Client: The target is an NYN domain-containing protein from the Telluria group.

Target sequence: MINAYAYVDGSNLDGVSSQIAEAFANFLPTWSISSARLVNEKLPRTADLRDDDLPDWNLGLNFEAERLSPTEFDQLVSFLSRTAAETQREFVIGGYGPTYQLAEDWGFIGTHVESPTLQFLRKLLVG

Starting nanobody: QVQLVESGGGSVQAGGSLRLSCAASGSTSNLLTYGWFRQAPGKEREGVAALLDGIDPTYYANSVKGRFTVSLDNAKNTVYLQMNSLKPEDTALYYCAATSGFSADPLRASRYAYWGQGTQVTVSA

Predicted structure:
């Protein structure tokens, strides 16, 4: 069982958060992974944040699957890459590792995705 | 749109036990990560224990490993903290927190979207 996420990377999302949330909301009904859910949580300021930091934002999707089909993987990557081009943001795909460790970022998706990144993500998510 | 309500705090003697509860209500279906945090007067808030729904393992601060156990009852949307072998150093206001996002550090408070109001735990020598 893969427990994974695809979130926008970085901070300073106030100007693009609505556009990104809408893009994910429009994508989800077209994707066959029925467990996929929109995540849109602007995190509150806490005592742990420095005064000059913006709060983090969990914005994207969570999903579970035994594995993705090649088509399901390509649909996700194409969607994230297109959204990256439209919003000038990168997205991170990550998840919970098979050794029951902390969640980790597996790869970043921008307007263009490098072949080693695609090969690694495909091996991890498709098999 | 999520409310968290802690209960089960109180006063105990050192070596005693308490069980804290945190009931989640509202839009809870997407919650993934639950954590317990504590803050003693004059100290920074610190992570105590955390879990991810449906994912093993659980996470603990070194100071509570072997003494505290976090668990989740999905039917009741309630997370628990069983605290055994309590020490005066465990005296603090205990907070429940939850979020839908994955976190690289489940004991990091800044990663949690929703917070309870806290329940006091006092351990006397």
């Amino acid at each position: 069982m893969i427990n994974a996420y695809a979130y926008v990377d970085g901070s300073n999302l106030d100007g693009v958060s609505s556009q990104i949330a809408e893009a994910f909301a429009n994508f989800l009904p077209t994707w066959s992974i029925s467990s996929a859910r929109l995540v849109n949580e602007k995190l509150p300021r806490t005592a742990d944040l420095r005064d000059d930091d913006l709060p983090d934002w969990n914005l994207g999707l969570n999903f579970e699957a035994e594995r993705l089909s090649p088509t399901e993987f390509d649909q996700l990557v194409s969607f994230l890459s297109r959204t990256a081009a439209e919003t000038q943001r990168e997205f991170v795909i990550g998840g919970y590792g098979p050794t029951y460790q902390l969640a980790e970022d597996w790869g970043f998706i921008g307007t263009h995705v490098e072949s080693p990144t695609l090969q690694f993500l495909r091996k991890l998510l498709v098999g | 749109q999520v409310q968290l309500v802690e209960s089960g705090g109180g006063s105990v003697q050192a070596g005693g036990s308490l069980r804290l509860s945190c009931a989640a209500s509202g839009s809870t279906s997407n919650l993934l990560t639950y954590g317990w945090f504590r803050q003693a007067p004059g100290k920074e808030r610190e992570g105590v224990a955390a879990l991810l729904d449906g994912i093993d393992p659980t996470y603990y601060a070194n100071s509570v490993k072997g003494r505290f156990t976090v668990s989740l009852d999905n039917a009741k949307n309630t997370v628990y903290l069983q605290m055994n072998s309590l020490k005066p150093e465990d005296t603090a206001l205990y907070y429940c927190a939850a979020t839908s996002g994955f976190s690289a550090d489940p004991l990091r408070a800044s990663r949690y979207a929703y917070w309870g109001q806290g329940t006091q735990v006092t351990v006397s020598a």

Consultant: All structures and binding effects here are computed, not measured in a laboratory.

Client: What does the first candidate, S100D/A109E in the binder's CDR3 loop, do?

Consultant: S100 hydrogen-bonds to target E41 and N62, while A109 has no stable partner. Predicted affinity is far lower, and no reliable binding pose emerges. An aspartate beside E41 probably brings like charges together, though A109E may contribute.

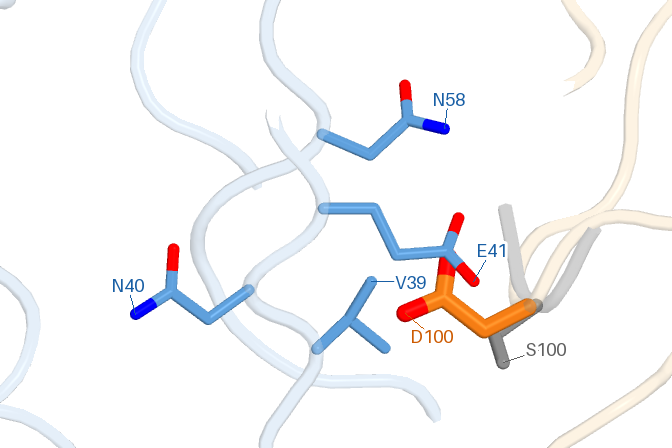
S100D overlaid on the earlier pose near target E41 and N58, with the old side chain gray, the new orange and target residues blue. Here and below, any dashes link polar atoms that lie close in one sampled model; the discussion ignores those that don't recur across predictions.

Client: And T99P?

Consultant: T99, also in CDR3, hydrogen-bonds to target E41. The predicted loss is large, leaving the pose uncertain. Proline removes the hydroxyl and constrains the backbone, and either could matter.

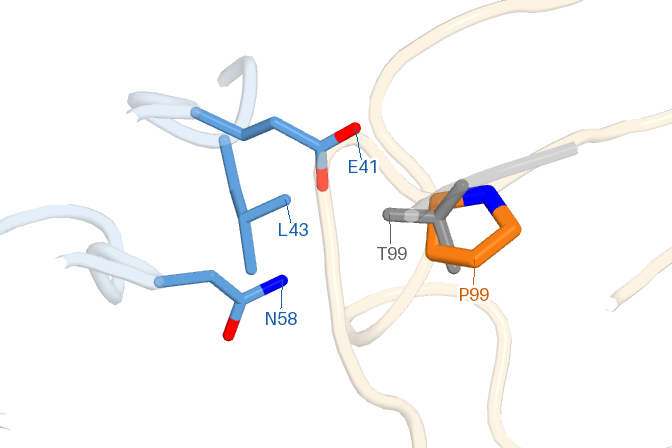
T99P overlaid on the earlier pose near target E41, L43 and N58.

Client: What about P57R/Y114F?

Consultant: P57 in CDR2 grazes target Y100, and Y114 in CDR3 grazes target E41. Predicted affinity is about unchanged. Binder Y59 gains contact with target Q101, but both new side chains stay peripheral, which may explain the tolerance.

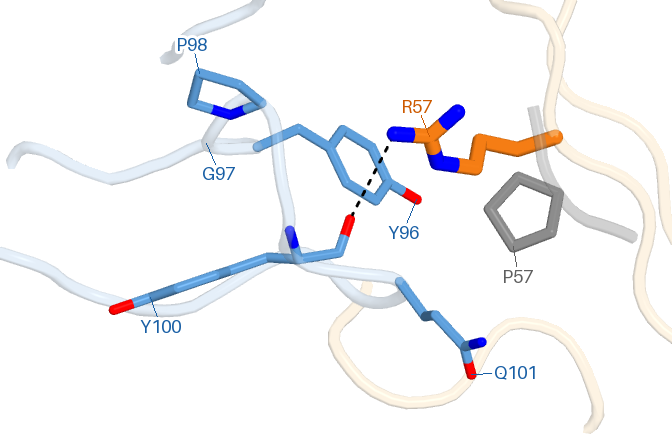
P57R beside target G97, P98, Y100 and Q101.

Client: How does A109H/S110H fare?

Consultant: A109 lacks a steady contact, and S110 brushes target L43, T46 and D48. The prediction hardly moves. Both histidines rest against T46, apparently adding little on this target loop.

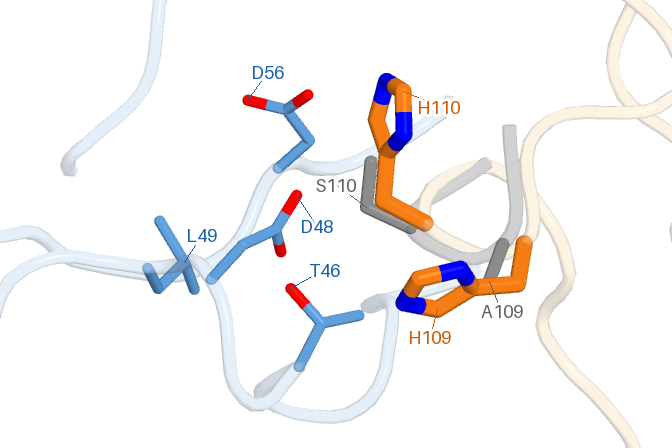
A109H/S110H near target T46, D48 and L49.

Client: And T99S/Y112S?

Consultant: T99 bonds to target E41, while Y112 skims target L43 and P44. Predicted affinity is much lower, with no dependable pose. Serine keeps a hydroxyl, so threonine's methyl group or tyrosine's ring may help shape CDR3.

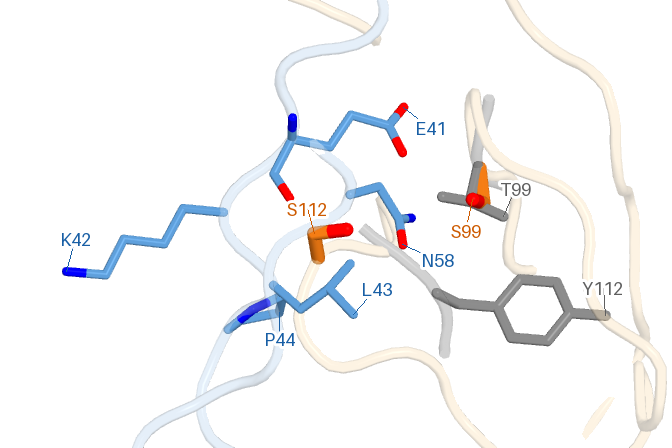
T99S/Y112S overlaid on the earlier pose near target E41, L43 and P44.

Client: What does D56N in CDR2 do?

Consultant: Binder D56 has no lasting target contact. This is a predicted gain, and it replaces the starting design as the running best. N56 has no steady partner either, so contacts don't explain it; shedding negative charge may suit this acidic target.

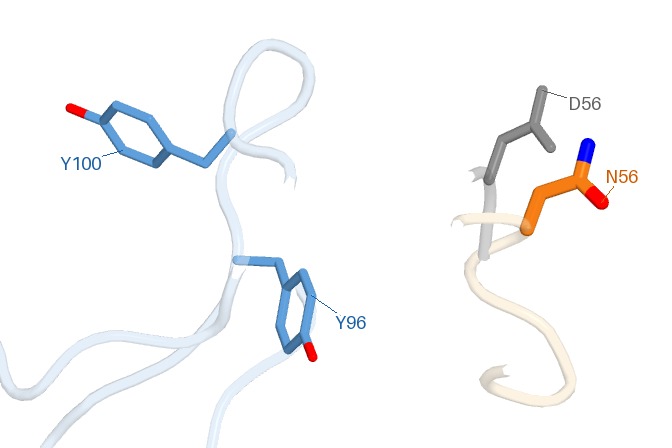
D56N with target Y96 and Y100.

Client: What about F102L/A104P in CDR3?

Consultant: F102 lies against target N3, A4, Y5, N62, Y96 and A103, its backbone bonding to Y7. A104 brushes target L102 and A103. Predicted affinity is higher, so both mutations stay. The leucine keeps Y5, Y96 and the backbone bond, while the proline meets A103. Binder R108 and R111 gain target L54, though R111 loses its salt bridge to target D56. Leucine may fit better, or proline may steady the loop.

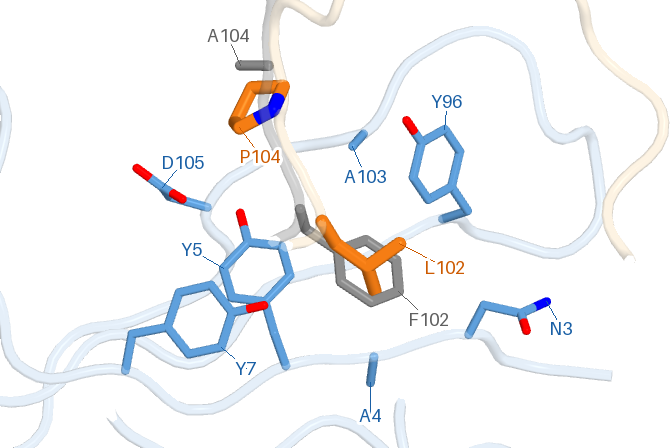
F102L/A104P among target Y5, Y7, Y96 and A103.

Client: And Y112T/A113N?

Consultant: Y112 grazes target L43 and P44, and A113 sits against target E41. A large predicted loss follows, with no trustworthy pose. Asparagine may crowd E41, or CDR3 may need the tyrosine's support.

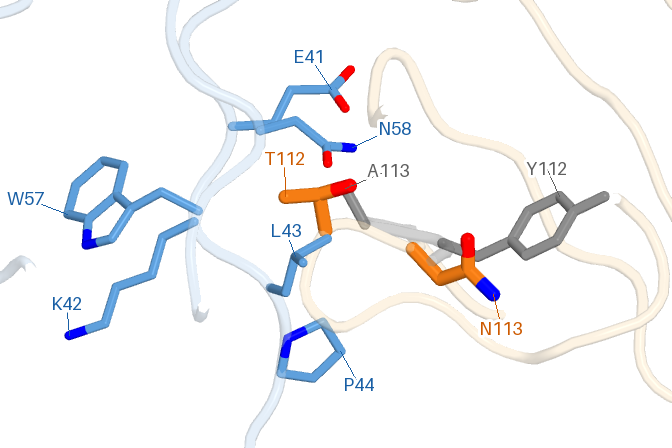
Y112T/A113N overlaid on the earlier pose near target E41, L43 and P44.

Client: How about R108K/S110G?

Consultant: R108 leans on target L54, while S110 skims target L43, L49 and L54. The pair brings a predicted gain and joins the running best. K108 has no stable contact and binder P104 eases off target A103, but G110 forms a backbone hydrogen bond to target R45. Glycine's flexibility may allow this, though neither mutation is tested alone.

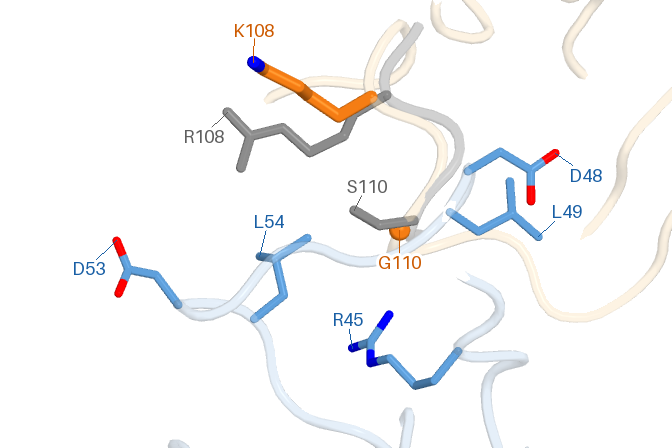
R108K/S110G near target R45, L49 and L54.

Client: What happens with L102Y/P104V?

Consultant: Binder L102 contacts target A4, Y5 and Y96 and bonds to Y7; P104 lightly touches the area around target A103. Predicted affinity is lower. Tyrosine adds target N3 and N62, and valine meets A103 and E104. However, the binder's framework R45 loses target L49 and its salt bridge to D48, and binder R111 loses target P55. The extra bulk may shift the binder at the expense of distant contacts.

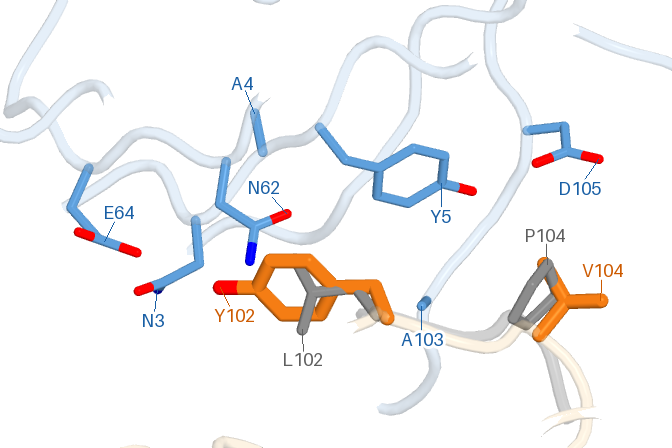
L102Y/P104V among target N3, Y5, N62 and A103.

Client: And I55Q/Y59W in CDR2?

Consultant: I55 rests on target N3 and Y96; Y59 touches target L102 and bonds to the backbone of Q101. Predicted affinity stays roughly level, so neither is kept. Q55 has no steady contact, while W59 covers target Y96 and L102, perhaps compensating.

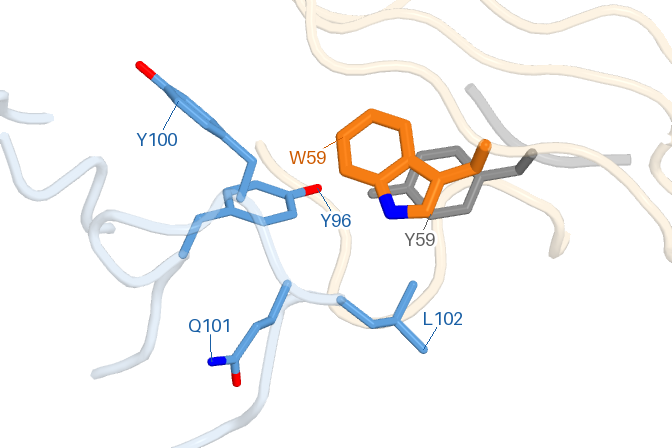
Y59W beside target Y96, Q101 and L102.

Client: What about I55L/L102G?

Consultant: Both old residues touch target Y96, with binder L102 also covering target A4 and Y5. The predicted loss is large, and the pose is unresolved. Glycine probably strips away important hydrophobic packing, although I55L may share the blame.

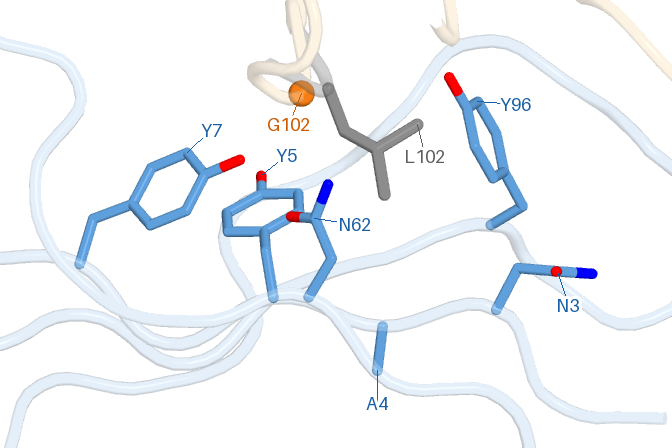
L102G among target A4, Y5, Y7 and Y96.

Client: How does T99L/G101A do?

Consultant: T99 now hydrogen-bonds to target E41 and N58, and G101 grazes those plus Y7 and V39. Predicted affinity is far lower. A101 contacts Y7 and N58 and bonds to E41 through its backbone, but L99 makes neither of threonine's bonds. Losing them is the likelier cause.

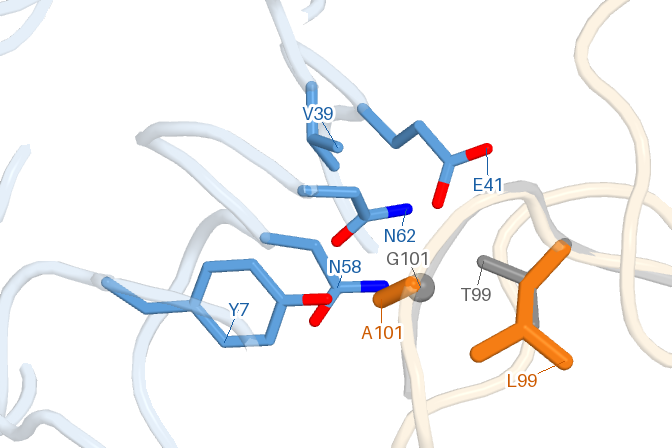
T99L/G101A near target Y7, E41 and N58.

Client: And G110D/A113K?

Consultant: G110's backbone bonds to target R45, and A113 adjoins target E41. This gives a large predicted loss and no credible pose. Lysine could in principle pair with E41 but may lack room, while aspartate may be repelled by target D48.

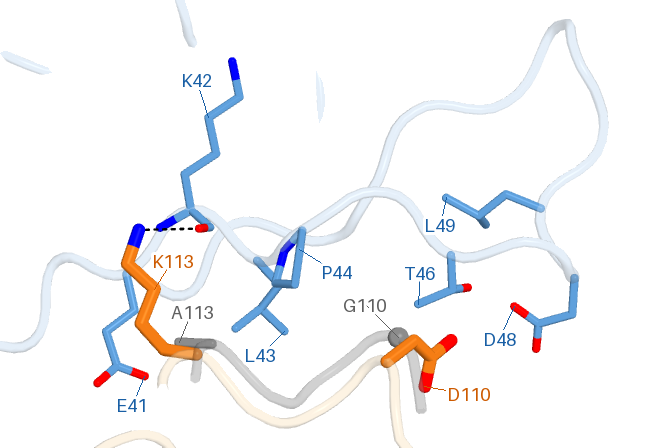
G110D/A113K near target E41, T46 and D48.

Client: What does T99Q/L102Y do?

Consultant: T99 bonds to target E41 and N58, and binder L102 lies on target A4, Y5 and Y96. Predicted affinity is much lower. Q99 keeps only the N58 bond, while tyrosine again adds target N3 and N62. The missing E41 bond probably matters, and the ring may cost something too.

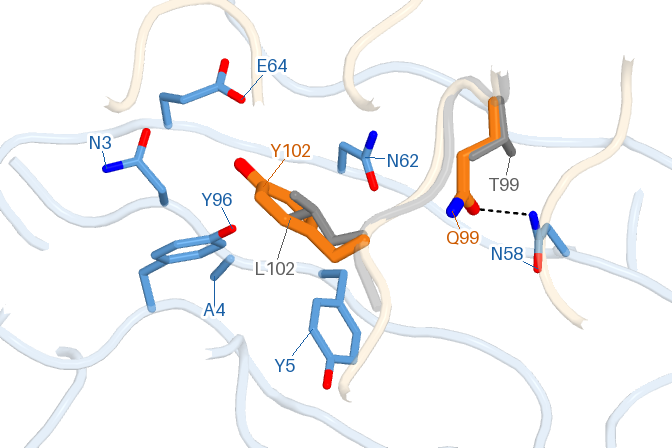
T99Q/L102Y among target Y5, N58, N62 and Y96.

Client: What about L52Y/R111Y?

Consultant: L52 in CDR2 touches target Y96; R111 touches target P55 and bonds through its backbone to N58. The result is a predicted loss. Y52 keeps Y96, but Y111 trades both partners for target L54. That may outweigh new contacts elsewhere, including a salt bridge from binder K108 to target D51.

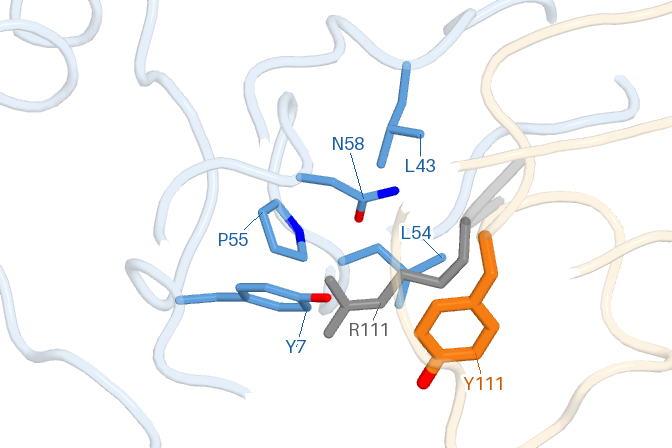
R111Y near target L54, P55 and N58.

Client: And L52V/G101A?

Consultant: L52 rests on target Y96, while G101 only brushes target Y7, V39, E41 and N58. Predicted affinity is higher, making this the running best. V52 draws back from Y96, and A101 settles against Y7 and N58. Binder R111 moves from target P55 to Y7, binder P57 gains target Q101, and contacts with target L49 fade. Alanine's methyl plausibly fills a small gap, this time with T99 intact, though V52 may also help.

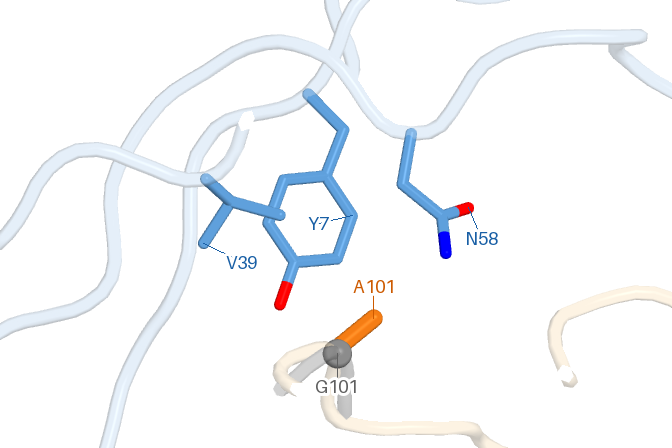
G101A beside target Y7, V39 and N58.

Client: Which design comes out best overall?

Consultant: The one carrying L52V/D56N/G101A/F102L/A104P/R108K/S110G, whose predicted affinity is far higher than the starting design's.

Final sequence: QVQLVESGGGSVQAGGSLRLSCAASGSTSNLLTYGWFRQAPGKEREGVAALVDGINPTYYANSVKGRFTVSLDNAKNTVYLQMNSLKPEDTALYYCAATSALSPDPLKAGRYAYWGQGTQVTVSA

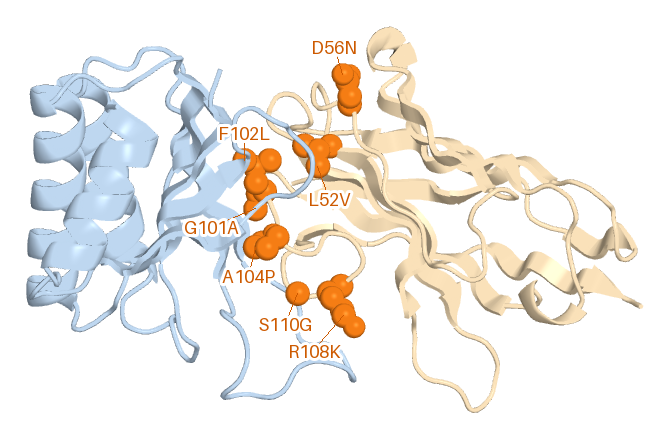
The final complex, with the target pale blue, the binder pale orange and mutated side chains as orange spheres.

Client: So what does this target want from a binder?

Consultant: The predictions favor a compact CDR3 stretch against the target's strands. Binder T99 and S100 supply small hydroxyl side chains for target E41, with further bonds to N58 and N62. Alanine at 101 fits against target Y7, and leucine at 102 covers target Y5 and Y96. Around them, binder R111 holds target Y7 and N58, small A113 adjoins target E41, and binder I55 and Y59 flank target Y96. Framework R45 pairs with target D48.

They also favor neutral asparagine at binder position 56, the only gain traced to a single mutation. They disfavor replacing T99 and, on evidence from paired mutations, acid at 100 or 110, glycine or tyrosine at 102, small residues at 112 and larger ones at 113. Extra contacts alone do not ensure higher predicted affinity.